The antibody Fv described here covers a surface of loops and short helical stretches on 7,8-dihydroneopterin aldolase from an unclassified Synechococcus. One segment of this surface offers tyrosine, proline and leucine side chains, while the other mixes arginines with acidic, polar and hydrophobic residues. All structures and outcomes below are predictions from modelling, and none has been tested by experiment.

Target sequence: MSQTRLVLRGLSFHAHHGYRPEEALLGARFVVDVELQLALVPQEDDLAHTVDYAQVYEAVREEVTQQRYRLIETLADRIAERLWQSYPQVEALTVRVHKPQAPLPGLFDDVYVEIVRHRSSNS

Starting design: VH: QVQLVQSGAEVKKPGSSVKVSCKASGYSFSRYFLHWVRQAPGQGLEWMGEIIALFGRIDYNQRFKGRVTITADESTSTAYMELSSLRSEDTAVYYCARGNDTRQGSLDIWGQGTLVTVSS VL: DIVMTQTPLSLSVTPGQPASISCRSSQSVQIGDIITFLHWYLQKPGQSPQLLIYEASKRFSGVPDRFSGSGSGTDFTLKISRVEAEDVGVYYCMQSFDILLTFGQGTKLEIK

Numbering is sequential along each chain rather than by an antibody scheme. The prefixes H: and L: mark the binder's heavy and light chains, and residues without a prefix belong to the target.

At the start, H:E50 forms a salt bridge with R70, and H:R31 forms another with D77. H:R57, H:D59 and L:I99 gather around Y19, while H:D101 and H:T102 lie against Y69.

## Design 1: H:101 and L:97

D to S at position H:101, with F to I at position L:97, is predicted to weaken binding. In the starting design, the aspartate rests on Y69 and the phenylalanine on P21. The variant cannot be placed reliably on the target, so its contacts are unknown. Losing either the charge or the ring could be responsible, and the start remains the running best.

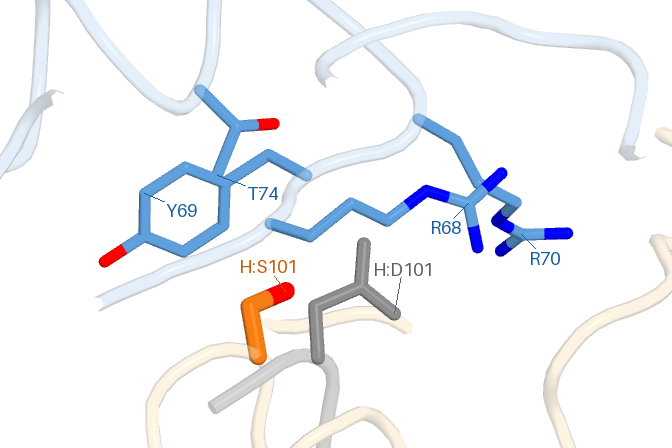
D to S at position H:101 beside R68, Y69, R70 and T74, with the old side chain gray, the new one orange and target residues blue. Throughout, dashed lines are the polar contacts of just the one model drawn; the description keeps to bonds found in a majority of the models.

## Design 2: H:57 and L:98

With R to M at position H:57 and D to I at position L:98, computed binding goes down sharply. H:R57 lies across Y19 and L71, whereas L:D98 only grazes P21. That makes the arginine the likelier loss, but the mutations come together and yield no dependable structure of the complex. Neither is kept.

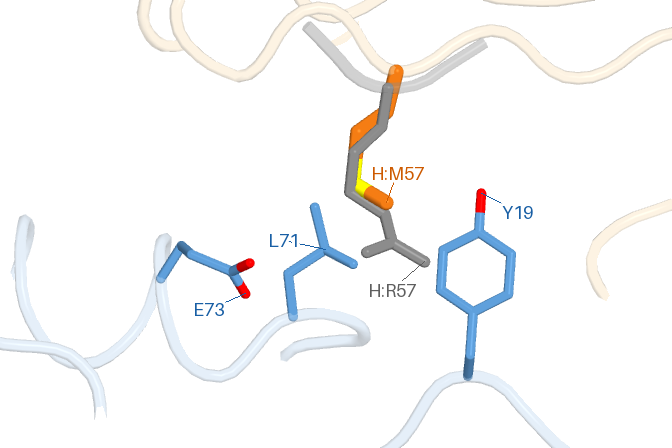
R to M at position H:57, with Y19, L71 and E73.

## Design 3: H:102

T to R at position H:102 is predicted to stabilize the complex. In this part of CDR-H3, threonine sits against Y69, while the longer, positive arginine reaches E63 and forms a salt bridge. H:R31 also gains a backbone hydrogen bond to R78. These gains appear to outweigh bringing the new charge near R78, and the design becomes the running best.

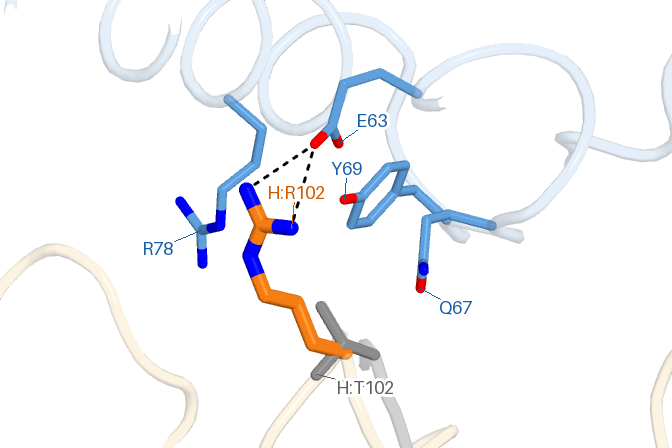
T to R at position H:102, among E63, Q67, Y69 and R78.

## Design 4: H:50 and H:102

E to Q at position H:50 and R to D at position H:102 together bring a large predicted loss. The running best pairs these residues with R70 and E63, respectively. No reliable arrangement emerges for the variant, but chemistry suggests that both salt bridges would go: glutamine is neutral, and aspartate would repel E63. The pair is discarded.

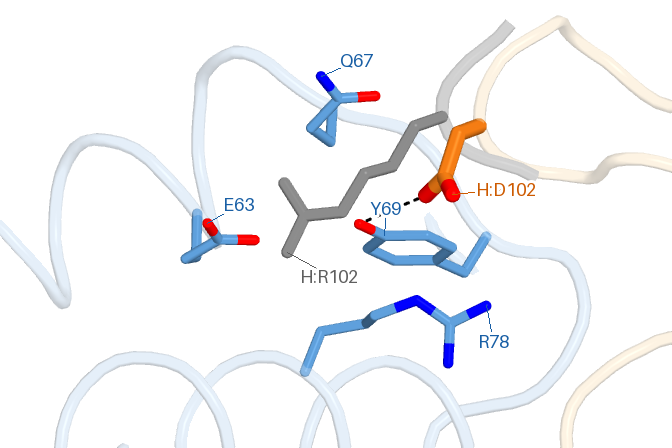
R to D at position H:102, with E63, Q67, Y69 and R78.

## Design 5: H:104 and L:97

The design carrying Q to D at position H:104 and F to Y at position L:97 is predicted to bind far worse. Beforehand, H:Q104 only brushes Q67 and R68, and L:F97 meets P21 and L25. The variant's placement is uncertain, and the old contacts do not explain so large a drop. Design 3 remains the running best.

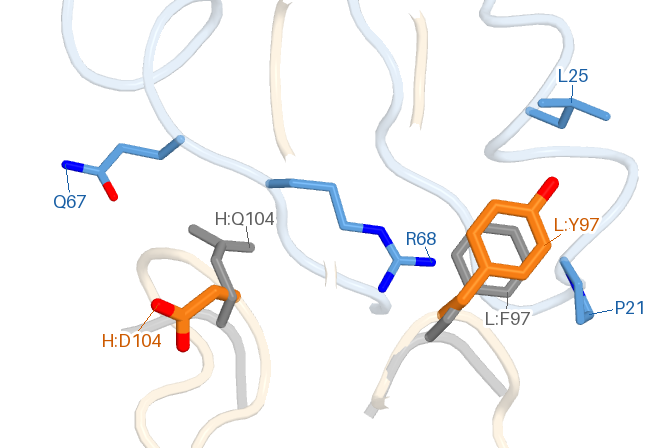
F to Y at position L:97 and Q to D at position H:104, with P21, L25, Q67 and R68.

## Design 6: H:52 and H:102

Combining I to F at position H:52 with R to N at position H:102 is predicted to destabilize the complex. Phenylalanine meets L71 more fully than isoleucine does, and H:Q104 gains a hydrogen bond to Q67. However, the short, neutral asparagine gives up the E63 salt bridge for marginal contacts, and H:F55 loses touch with T74. The losses seem to dominate, and both mutations are dropped.

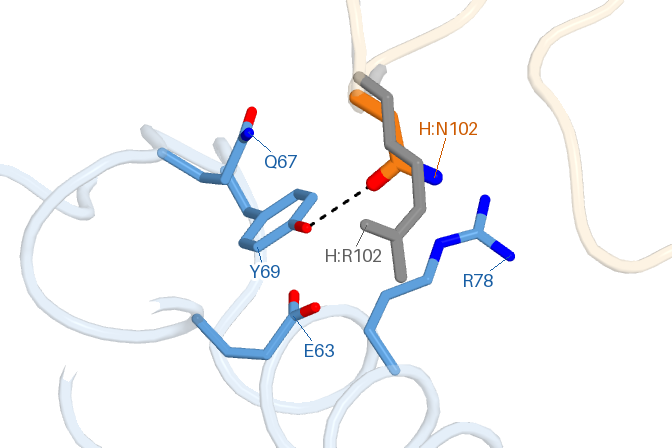
R to N at position H:102, near E63, Q67, Y69 and R78.

## Design 7: H:102

Computed binding goes down with R to L at position H:102 alone. Leucine settles against Y69 and R78, but the E63 salt bridge disappears, as does the backbone hydrogen bond from H:R31 to R78. Nonpolar contact apparently cannot replace what the charged side chain provides, so arginine stays.

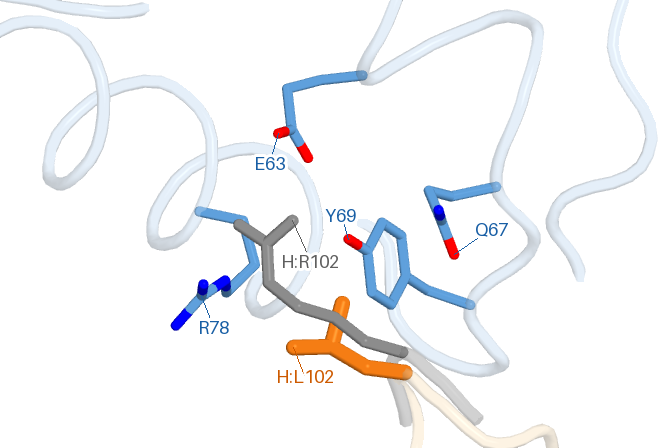
R to L at position H:102, alongside E63, Q67, Y69 and R78.

## Design 8: H:105 and L:99

G to D at position H:105, with I to P at position L:99, gives a large predicted gain. Where glycine has no lasting contact, aspartate lies against R70 and forms a salt bridge with it. In CDR-L3, proline keeps the contact with Y19, adds P21 and may stiffen the loop. H:R102 also gains contact with Q67 and a hydrogen bond to Y69. The credit cannot be divided between the mutations, and both enter the running best.

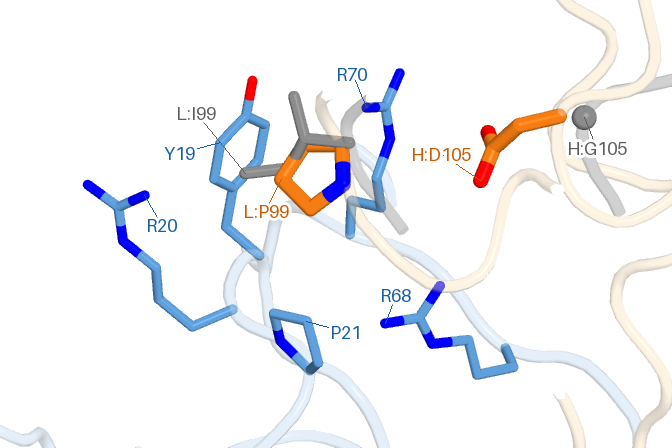
I to P at position L:99 and G to D at position H:105, with Y19, R20, P21, R68 and R70.

## Design 9: L:97

On its own, F to Y at position L:97 leaves computed binding about the same. Either ring rests on P21, and the hydroxyl adds no contact, so phenylalanine is retained. This casts suspicion on the H:104 mutation in design 5, although the background has since changed.

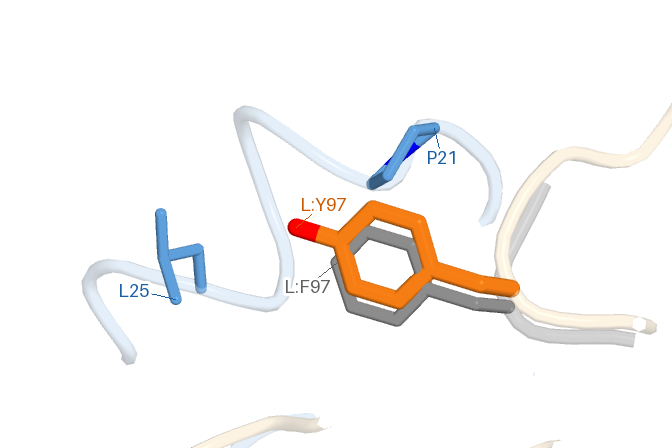
F to Y at position L:97, beside P21 and L25.

## Design 10: H:59

Little change in binding is predicted for D to T at position H:59. Threonine preserves the hydrogen bond to Y19 but lacks aspartate's packing against it. A negative charge therefore seems unnecessary at this CDR-H2 position. Design 8 remains the running best.

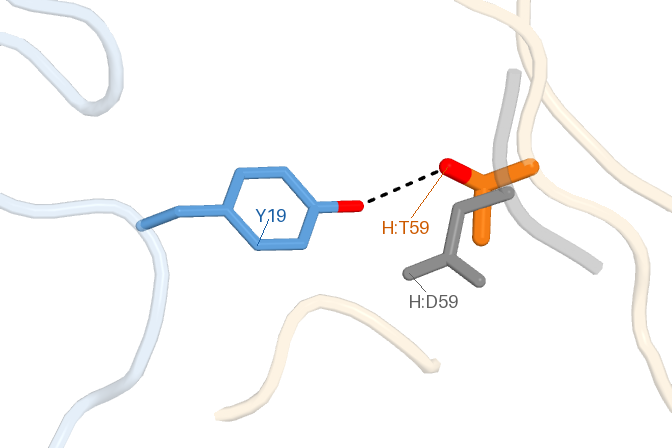
D to T at position H:59, next to Y19.

## Design 11: H:54 and L:35

L to K at position H:54 and I to F at position L:35 are together predicted to strengthen binding. Leucine scarcely reaches D77, whereas lysine forms a salt bridge with it. In CDR-L1, the broad phenylalanine ring extends a contact with R68 across Q66 and Q67. Nearby, R70 gains a backbone hydrogen bond from L:S96 and loses its contact with H:F33. Either mutation or both may account for the gain, and both join the running best.

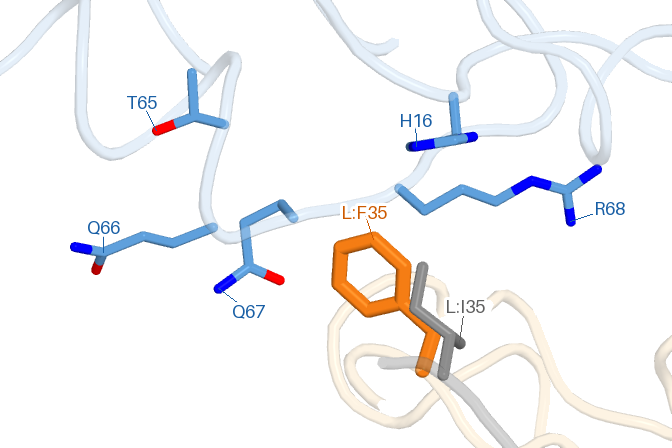
I to F at position L:35, with H16, T65, Q66, Q67 and R68.

## Design 12: H:55 and H:102

A predicted loss follows F to Y at position H:55 with R to N at position H:102. Phenylalanine spans E73, T74 and D77, but tyrosine retains only E73. Asparagine keeps the hydrogen bond to Y69 while losing E63 and Q67. Both sites shed contacts, so either could contribute, and neither mutation is carried forward.

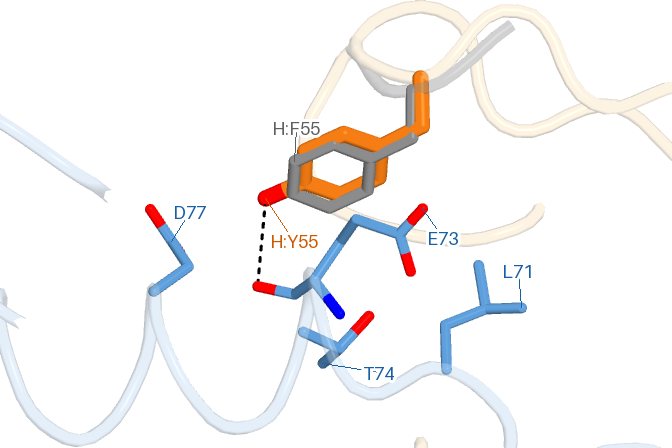
F to Y at position H:55, with L71, E73, T74 and D77.

## Design 13: H:105 and L:35

D to R at position H:105, paired with F to H at position L:35, is predicted to destabilize the complex greatly. In the running best, H:D105 forms salt bridges with both R68 and R70. Arginine removes these and sets a positive charge against R70, while histidine loses the Q66 contact. Elsewhere, some packing is gained, but the salt bridge from H:D101 to R78 and hydrogen bonds to Y19 and R70 disappear. Charge reversal is a plausible main cause, though it is not tested alone. The pair is rejected.

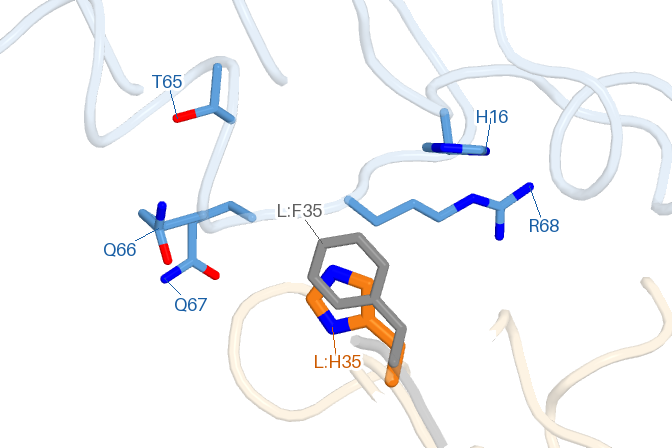
F to H at position L:35, near H16, T65, Q66, Q67 and R68.

## Design 14: H:50

With E to R at position H:50, the design is predicted to bind worse. A hydrogen bond to Y19 survives, but the salt bridge with R70 gives way to neighbouring positive charges, and H:D105 loses its bridge to R68. Repulsion in this basic patch is a likely explanation, and glutamate stays.

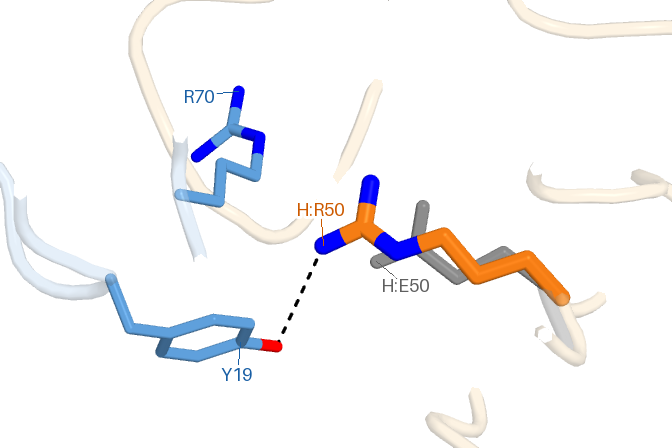
E to R at position H:50, beside Y19 and R70.

## Design 15: L:35 and L:37

F to Y at position L:35 plus F to L at position L:37 has no clear effect on predicted binding. Tyrosine keeps R68 but loses Q66 and Q67, and leucine largely withdraws from R68. Other contacts shift both ways: L:S96 loses its hydrogen bond to R70, for example, while H:Q104 gains one to R68 and H:F33 regains R70. These changes may offset one another, and the running best is unchanged.

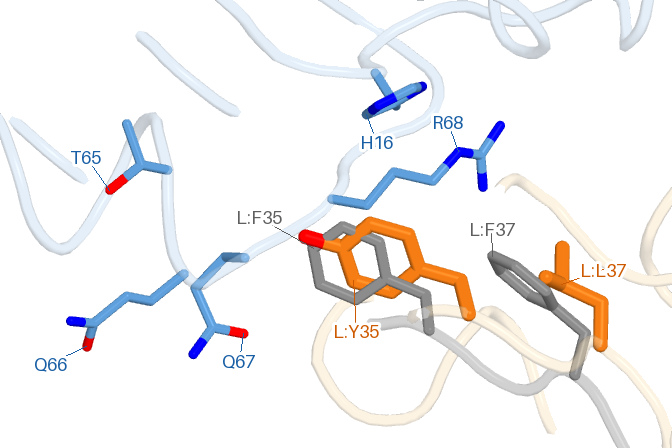
F to Y at position L:35 and F to L at position L:37, with H16, T65, Q66, Q67 and R68.

## Design 16: H:50

Computed binding holds roughly level with E to F at position H:50. The ring lies against Y19, replacing a hydrogen bond to that residue and the salt bridge with R70. Aromatic packing may compensate, particularly with H:D105 available to pair with R70. Alongside design 14, this suggests that avoiding a positive charge here matters more than keeping a negative one. The mutation is not adopted.

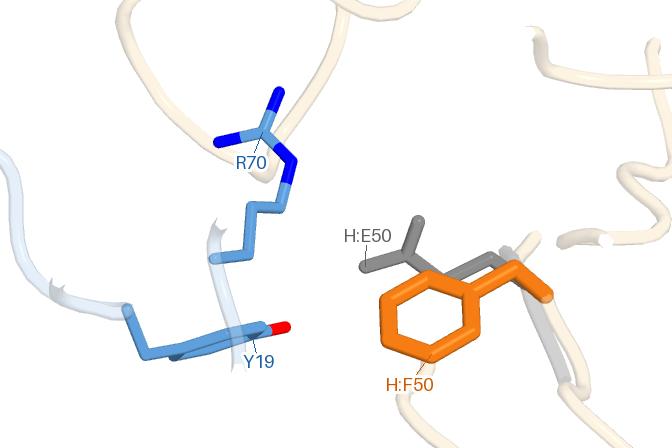
E to F at position H:50, with Y19 and R70.

## What the predictions favor

Design 11 is the best overall and is predicted to bind far better than the start, with a confidently modelled interface. It differs from the start by carrying H:K54, H:R102, H:D105, L:F35 and L:P99.

Final design: VH: QVQLVQSGAEVKKPGSSVKVSCKASGYSFSRYFLHWVRQAPGQGLEWMGEIIAKFGRIDYNQRFKGRVTITADESTSTAYMELSSLRSEDTAVYYCARGNDRRQDSLDIWGQGTLVTVSS VL: DIVMTQTPLSLSVTPGQPASISCRSSQSVQIGDIFTFLHWYLQKPGQSPQLLIYEASKRFSGVPDRFSGSGSGTDFTLKISRVEAEDVGVYYCMQSFDPLLTFGQGTKLEIK

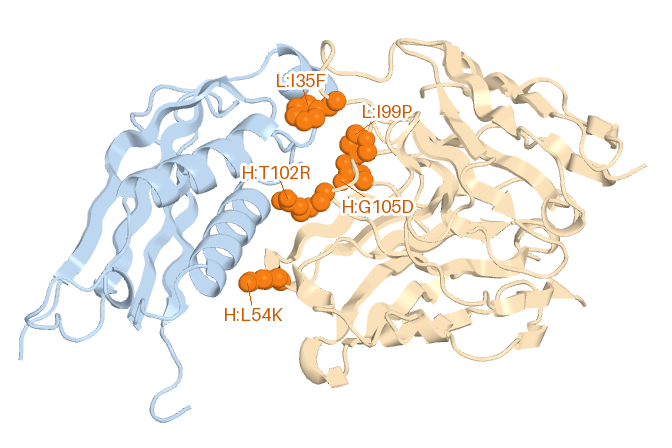
The whole final complex, with the target pale blue, the binder pale orange and side chains that differ from the start as orange spheres.

The predictions favor a binder that matches this surface's charges locally. Acidic H:D105 faces R68 and R70, and H:D101 faces R78. Basic H:R102 reaches E63, H:K54 reaches D77, and H:R31 pairs with D77 and E81. Support is most direct at H:102, where arginine outperforms both threonine and leucine in single mutations.

Around these charges, the modelled interface uses rings for packing: H:F55 on the helix bearing E73 and T74, L:F35 across Q66 to R68, and L:P99 on Y19 and P21. H:R57 adds a long side chain over Y19 and L71. These positions are varied only in pairs, so their individual weight is less certain. There is latitude for phenylalanine or tyrosine at L:97, aspartate or threonine at H:59, and glutamate or phenylalanine at H:50.

The predictions argue against placing a positive charge near R70, at H:50 or probably H:105, and against giving up the arginine at H:102. On the weaker evidence of paired mutations, they also disfavor methionine at H:57, aspartate at H:104 and tyrosine at H:55.